The site on Protein TAPETUM DETERMINANT 1 posed a problem of mixed chemistry. Its strands carried positively charged arginines, while its loops presented aromatic rings among small polar groups, so an antibody Fv had to accommodate charge, hydrogen bonding and hydrophobic surface within one footprint. All structures and outcomes described here were computed, and none was checked by experiment.

Target sequence: MCLAGNGKMEPNRIWGEKCSKSDIVINQGPTAPLPSGIPTYTVEIMNMCVSGCDISGIHLRCGWFSSARLINPKVFKRLRYNDCLVNDGRPLINGATISFQYANTFLYPLSVSSVICV

Starting Fv: VH: QVQLQQSGPRLVRPSQTLSLTCAISGDSITNTEAIQSWIRQSPSRGLEWLGRTEYNTRWQDDYAVSVKSRITVNPDTSRNQFTLQLNSVTPEDTALYYCARFVFDPARGGGLKDYWGQGTLVTVSS VL: QSALTQPASVSGSPGQSITISCTGTSSYTIDDTLVSWYQQHPDKAPKVLLYELSRRPSGVSSRFSGSKSGNTASLTISGLQAEDQADYHCSSTDDNDLEVFGGGTKLTVL

Predicted complex (target, then binder):
């Protein structure tokens, strides 16, 4: 257990990273199709950092991600091939969840490619 | 209907710059669901991905490590085309060069559609 | 030397099933999902046969299927037809989102 002497954590303790990609957990599952019959999926992205850290700059590997349903770009958007941005790059607060739905004929595998520890 | 038409020289001398152009008809190069690529093929190395460019708010490029110090892919929105520039060529750059375009549009009932230019055989020789 | 190894040639008789492998070298891990297969007939440009491991573009026969086990991706062609005689190329995307191609496989239909 390591705490900074002036009430701050030790500056970037060598034994512990502030955060890692594994602190961001992605779940998704099918939801009701659009009236057109196109399947939809709900994605939940959670900050599960055990040390209480906020995490920003969350990028996902998302292949050719596309959605027939409009997604709020401040929540989730594709920047380029296989690079999607979560929360417009803003910090996802420790313990918080951000979610969205997309519509496509299949479920996109999504995985975290990079994060920035706040 | 999308079509890609290639143009450019077939003979380039060593140390010069190879420049090829790919003109797109039937769709805008700024389509945010599309990627423009250059791929070459030789008997000794098979297919070789060289790089791509894509537009989403701004142009973004990726280049193969083997050529990244010498390559540029330049989009031209006014002419709806993209060019390959490969500097300081050697005989090892002799190949059949293809431009290609990959479009993904689930809203129009399709997955990936690929479009290819006709190919340009480029010889690097004195 | 490609980071992806394919057999130089495979052959089969009409109606049979064949499999073409694509294996990453010891220093190259094939992406779990970003694998593509291209079919190329003589004197023609390649065309996408499968993308994202196993997805078929519109117009591609369901006789073509893709899978991955460990560091090997496989293209399976069932009900082999004379028209399937072509070169087949695999590609994968590395950790930097850069594409690499395998060396290609010539399929001969006997």
């Amino acid at each position: 257990m390591c705490l900074a002497g002036n009430g701050k954590m030790e500056p970037n303790r060598i034994w512990g990273e502030k955060c890692s990609k594994s602190d961001i957990v992605i779940n998704q599952g099918p939801t009701a199709p659009l009236p057109s019959g196109i399947p939809t999926y709900t994605v939940e992205i959670m900050n599960m950092c055990v040390s209480g850290c906020d995490i920003s700059g969350i990028h996902l590997r998302c292949g050719w991600f596309s959605s027939a349903r409009l997604i709020n770009p401040k929540v989730f958007k594709r920047l380029r091939y296989n690079d999607c941005l979560v929360n417009d790059g803003r910090p996802l607060i420790n313990g918080a969840t951000i979610s969205f739905q997309y519509a496509n004929t299949f479920l996109y595998p999504l995985s975290v490619s990079s994060v920035i520890c706040v | 209907q999308v079509q890609l038409q290639q143009s450019g020289p077939r003979l380039v001398r060593p140390s010069q710059t190879l420049s090829l152009t790919c003109a797109i008809s039937g769709d805008s190069i700024t389509n945010t669901e599309a990627i423009q690529s250059w791929i070459r093929q030789s008997p000794s190395r098979g297919l070789e991905w060289l790089g791509r460019t894509e537009y989403n708010t701004r142009w973004q490029d990726d280049y193969a490590v083997s050529v990244k110090s010498r390559i540029t892919v330049n989009p031209d929105t006014s002419r709806n085309q993209f060019t390959l520039q490969l500097n300081s060529v050697t005989p090892e750059d002799t190949a059949l060069y293809y431009c290609a375009r990959f479009v993904f549009d689930p809203a129009r009932g399709g997955g990936l559609k690929d479009y290819w230019g006709q190919g340009t055989l480029v010889t690097v020789s004195s | 030397q490609s980071a992806l190894t394919q057999p130089a040639s495979v052959s089969g008789s009409p109606g049979q099933s064949i499999t073409i492998s694509c294996t990453g070298t010891s220093s190259y891990t094939i992406d779990d999902t970003l694998v593509s297969w291209y079919q190329q007939h003589p004197d023609k440009a390649p065309k996408v046969l499968l993308y994202e491991l196993s997805r078929r573009p519109s117009g591609v026969s369901s006789r073509f299927s893709g899978s991955k086990s460990g560091n090997t991706a496989s293209l399976t062609i069932s009900g082999l037809q004379a028209e399937d005689q072509a070169d087949y190329h695999c590609s994968s995307t590395d950790d930097n989102d850069l594409e690499v191609f395998g060396g290609g496989t010539k399929l001969t239909v006997l």

Numbering runs sequentially along each chain, and residues without a heavy-chain or light-chain label belong to the target. Each candidate was compared with the baseline, the best design up to that point.

The first candidate was heavy-chain Ile35Phe, in CDR-H1, where the isoleucine lay against target Trp64 and Tyr81. This mutation tended to leave predicted binding alone. The phenyl ring met the same two residues, while heavy-chain Pro106 lost contact with Ser66. The extra bulk apparently added nothing useful, and the starting design remained the baseline.

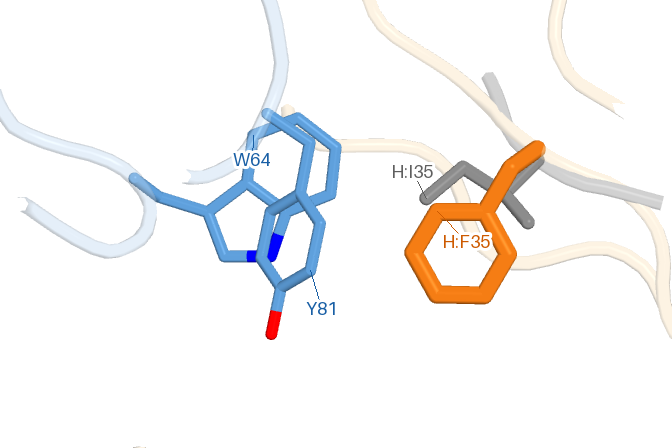
Heavy-chain Ile35Phe beside target Trp64 and Tyr81, with the old binder laid onto the new pose, the old side chain gray, the new one orange and target residues blue. Here and below, any dashes link polar atoms that lie close in one sampled model; the discussion ignores those that don't recur across predictions.

Light-chain Asp97Asn altered a CDR-L3 residue that hydrogen-bonded to target Asn82. Predicted affinity afterwards stood far above that of the baseline. The asparagine kept that bond and added one to the Tyr81 backbone, and heavy-chain Asn56 settled against Leu79. An amide can donate hydrogen bonds where a carboxylate only accepts them, which probably suited this loop. The mutation was carried forward.

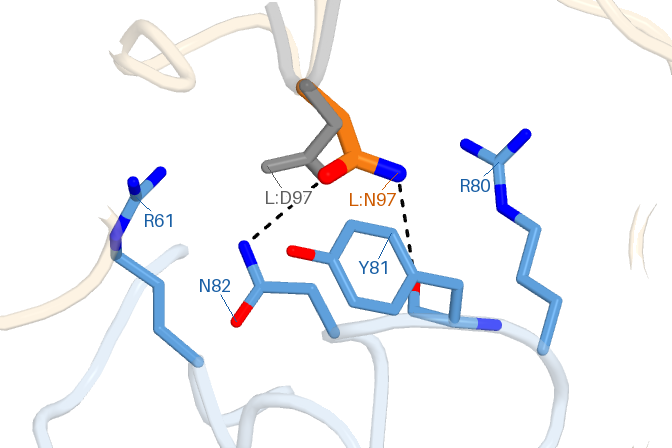
Light-chain Asp97Asn with target Arg61, Arg80, Tyr81 and Asn82.

Heavy-chain Glu33Gln + light-chain Tyr51Leu changed a CDR-H1 glutamate salt-bridged to target Arg78 and a framework tyrosine that grazed Trp64. With both applied, modelled binding stayed flat. The glutamine only brushed Trp64 and Arg78, and the leucine made no lasting contact. Heavy-chain Pro106 reached Ser67, while light-chain Glu52 stopped resting against Trp64. The salt bridge seemed dispensable, although opposing effects could have cancelled. Neither mutation was kept.

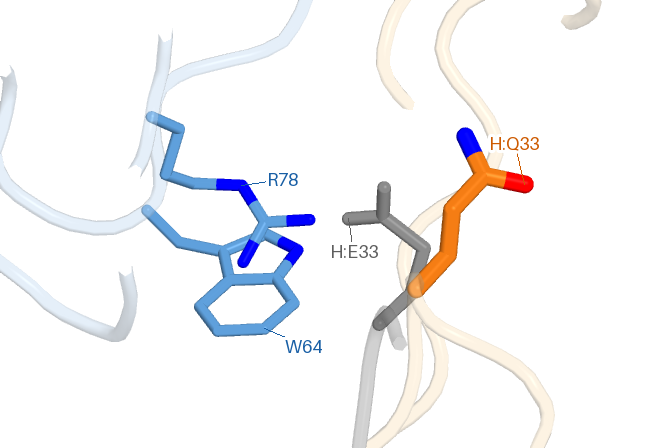
Heavy-chain Glu33Gln with target Trp64 and Arg78.

Heavy-chain Arg52Met replaced a CDR-H2 arginine in marginal contact with target Tyr81. The computed verdict was reduced binding. The methionine skimmed Arg80, and heavy-chain Glu54 gained a salt bridge to that residue. However, heavy-chain Asn56 lost its hold on the Arg78 backbone and on Leu79, and heavy-chain Gln60 lost its bond to the Leu79 backbone. The original arginine may have helped position its loop, and it stayed.

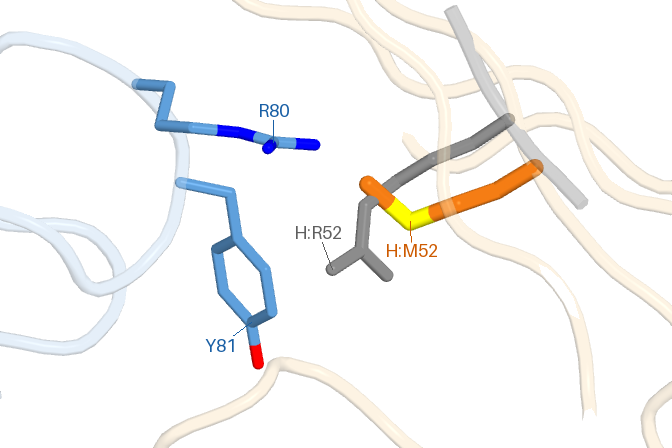
Heavy-chain Arg52Met with target Arg80 and Tyr81.

Light-chain Glu52Ser shortened a CDR-L2 residue that leaned on target Trp64 and hydrogen-bonded to its backbone. The mutation was expected to leave the strength of the complex unchanged. The serine scarcely reached Trp64, while light-chain Thr93 gained contact with Tyr81. Either the glutamate contributed little or the new contact compensated, and the baseline was retained.

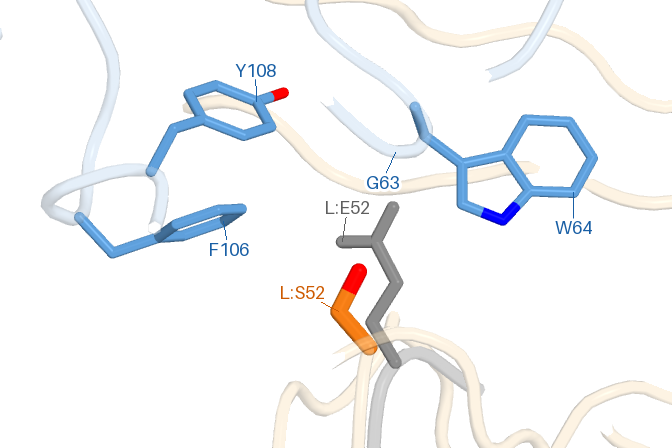
Light-chain Glu52Ser with target Gly63, Trp64, Phe106 and Tyr108.

Next came heavy-chain Glu33Phe, again at the glutamate paired with target Arg78. This mutation tended to improve predicted binding. The ring lay against Arg78, heavy-chain Glu54 formed a salt bridge with Arg80, and light-chain Tyr51 closed on Trp64. Meanwhile heavy-chain Phe102 left Trp64 and heavy-chain Phe104 left Ser66. Aromatic faces interact well with arginine, so the ring may have offered something that neither glutamate nor glutamine could. It joined the baseline.

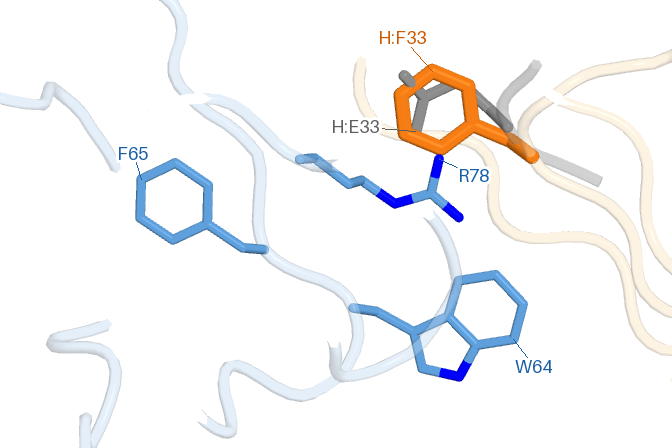
Heavy-chain Glu33Phe with target Trp64, Phe65 and Arg78.

Heavy-chain Phe104Trp + light-chain Asp31Gln changed a CDR-H3 ring touching target Trp64 and a CDR-L1 aspartate salt-bridged to Arg61. Computed affinity stood level with the baseline. The tryptophan contacted Trp64 and Arg78 and hydrogen-bonded to the backbones of Trp64 and Phe65, and other heavy-chain residues gained contact with Tyr81 and Trp64. The glutamine, however, only grazed Arg61. Gains at one position may have offset losses at the other, and the pair was set aside.

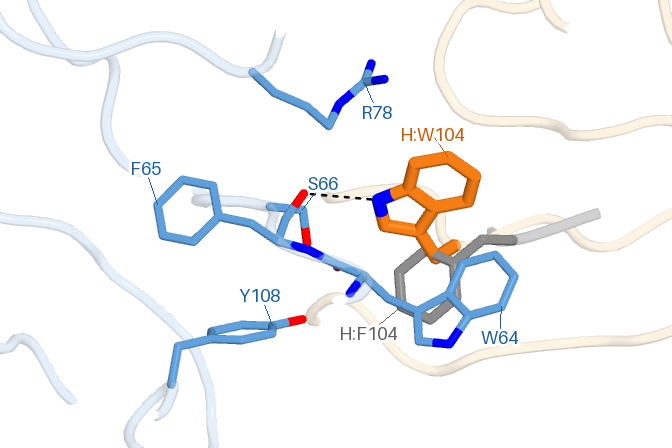
Heavy-chain Phe104Trp with target Trp64, Phe65, Ser66, Arg78 and Tyr108.

Heavy-chain Asn56Asp + heavy-chain Pro106Asn involved two loops. The CDR-H2 asparagine had bonded to the backbones of target Arg78 and Leu79 and rested on Leu79, while the CDR-H3 proline brushed Ser66. When the pair was applied, predicted binding went down. The aspartate exchanged those contacts for a salt bridge with Arg78, and the new asparagine remained marginal at Ser66. A charge may have fitted this strand poorly, or losing proline may have loosened CDR-H3. Neither was tested alone, and both were dropped.

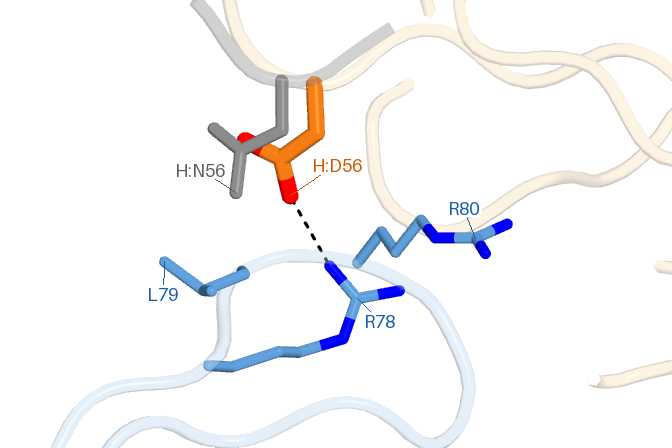
Heavy-chain Asn56Asp with target Arg78, Leu79 and Arg80.

Heavy-chain Glu54Gln neutralized a CDR-H2 residue that lay along target Arg80, formed a salt bridge with it and bonded to the Tyr81 backbone. The verdict was lower predicted affinity. Glutamine preserved all of this except the salt bridge. Elsewhere, heavy-chain Arg52 was no longer close to Arg80, and light-chain Tyr51 lost contact with Trp64. Since the two side chains are similar in shape, the charge probably mattered, and glutamate was retained.

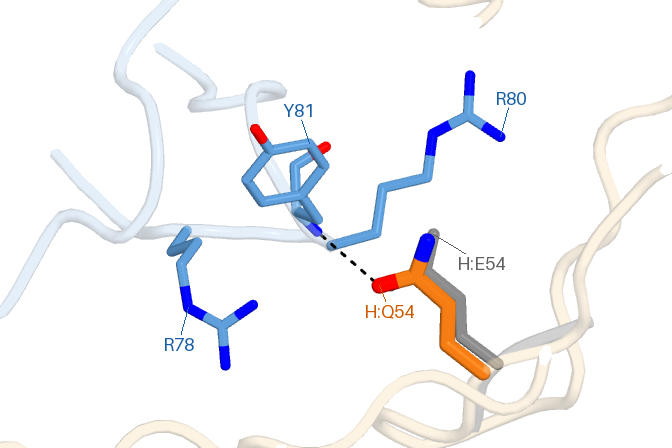
Heavy-chain Glu54Gln with target Arg78, Arg80 and Tyr81.

Light-chain Asp31Tyr + light-chain Leu34Asp changed two CDR-L1 residues, the aspartate paired with target Arg61 and a leucine touching Asn82. Together they were expected to strengthen the complex. The tyrosine lay against Arg61 and Ser111, while the new aspartate took over the Arg61 salt bridge and hydrogen-bonded to Asn82. Light-chain residues Asp32, Thr33 and Glu52 gained contact with target Pro109, Cys62 and Gly63 respectively, although heavy-chain Glu54 lost its salt bridge. Moving the acid plausibly let Arg61 have both a countercharge and an aromatic neighbour. Both mutations were carried forward.

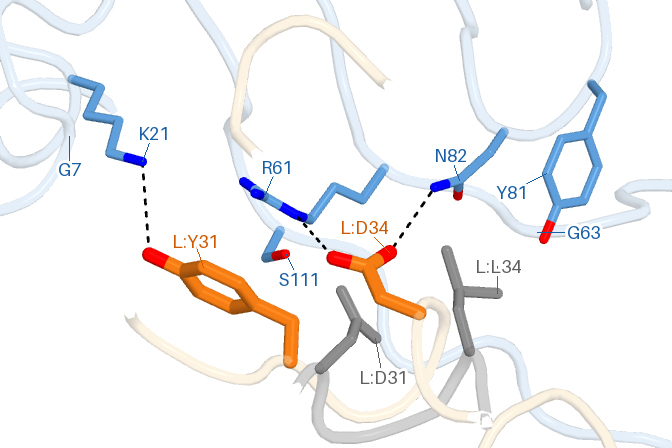
Light-chain Asp31Tyr + light-chain Leu34Asp with target residues including Lys21, Arg61, Asn82 and Ser111.

The following candidate, light-chain Tyr31Gly, removed the ring lying on target Arg61 and Ser111. It tended to worsen modelled binding. Glycine hardly reached Arg61, and the recently gained contacts with Pro109, Cys62 and Gly63 disappeared, though light-chain Thr93 added a backbone hydrogen bond with Arg61. Lost surface and a more flexible loop were both plausible causes. The tyrosine stayed.

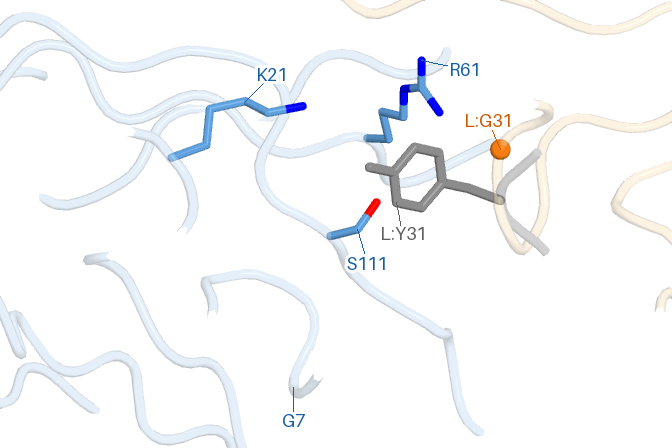
Light-chain Tyr31Gly with target Gly7, Lys21, Arg61 and Ser111.

Light-chain Thr33Ser took a methyl group from a CDR-L1 residue nestled against target Cys62 and Pro109. Predicted affinity stood about even with the baseline. The serine hydrogen-bonded to Asn82 instead, perhaps a fair exchange for the packing, and it was not adopted.

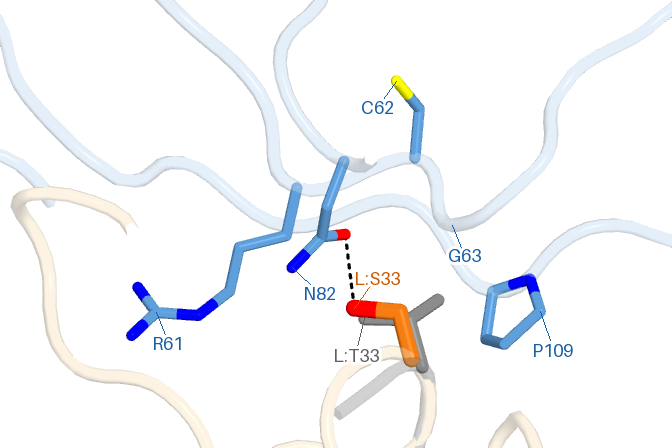
Light-chain Thr33Ser with target Arg61, Cys62, Gly63, Asn82 and Pro109.

Light-chain Ser26Gln + light-chain Ser27Asp changed two CDR-L1 serines that had no persistent contact with the target. With these applied, computed binding stayed flat. Neither replacement engaged the target, probably because this stretch lay outside the interface, and the baseline stood.

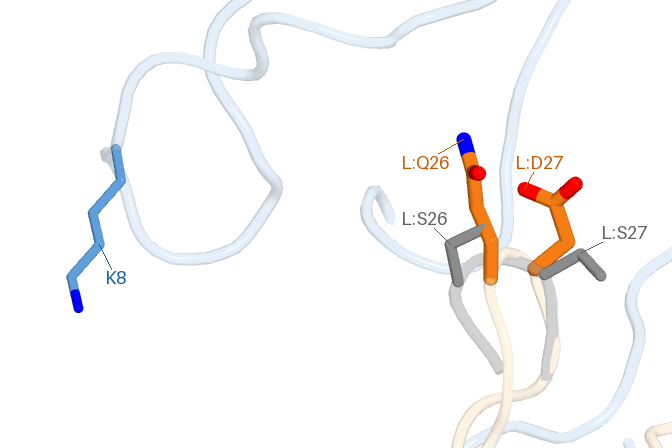
Light-chain Ser26Gln + light-chain Ser27Asp with target Lys8.

Heavy-chain Asn56Met replaced the asparagine that touched target Leu79 and bonded to the Arg78 and Leu79 backbones. The modelled verdict was unchanged binding. Methionine kept the Leu79 contact without the hydrogen bonds, and light-chain Thr93 gained a backbone bond with Arg61. The asparagine's bonds therefore seemed replaceable, at least while a neutral side chain covered Leu79. The mutation was not kept.

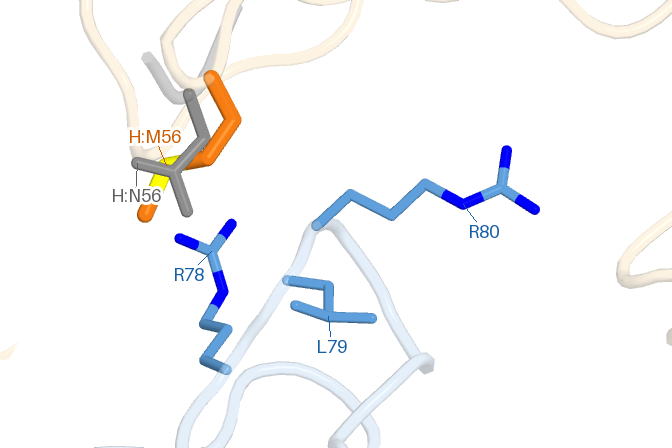
Heavy-chain Asn56Met with target Arg78, Leu79 and Arg80.

The best design overall carried heavy-chain Glu33Phe + light-chain Asp31Tyr + light-chain Leu34Asp + light-chain Asp97Asn. It was predicted to bind far better than the start, and its interface was modelled with confidence.

Final Fv: VH: QVQLQQSGPRLVRPSQTLSLTCAISGDSITNTFAIQSWIRQSPSRGLEWLGRTEYNTRWQDDYAVSVKSRITVNPDTSRNQFTLQLNSVTPEDTALYYCARFVFDPARGGGLKDYWGQGTLVTVSS VL: QSALTQPASVSGSPGQSITISCTGTSSYTIYDTDVSWYQQHPDKAPKVLLYELSRRPSGVSSRFSGSKSGNTASLTISGLQAEDQADYHCSSTDDNNLEVFGGGTKLTVL

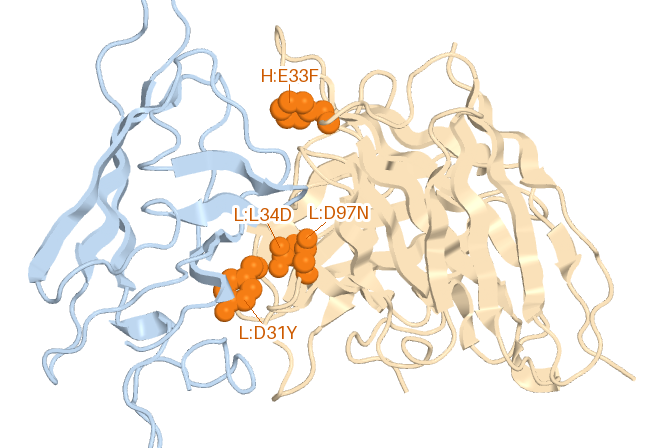
The whole final complex, with the target pale blue, the binder pale orange and side chains that differ from the start as orange spheres.

The predictions favored a neutral amide at light-chain 97, bonding to target Tyr81 and Asn82, and aromatic rings against two arginines: heavy-chain Phe33 on Arg78 and light-chain Tyr31 on Arg61. That tyrosine arrived with light-chain Asp34, whose separate contribution remained unknown. Near Arg80 they favored an acid at heavy-chain 54, while heavy-chain Asp62, never varied, supplied a salt bridge. Hydrophobic side chains at heavy-chain 35, 104 and 112 covered Trp64, and candidates with larger residues at the first two brought no net gain. The predictions argued against methionine in place of heavy-chain Arg52, neutralizing heavy-chain Glu54, glycine at light-chain 31, and the combination heavy-chain Asn56Asp + heavy-chain Pro106Asn.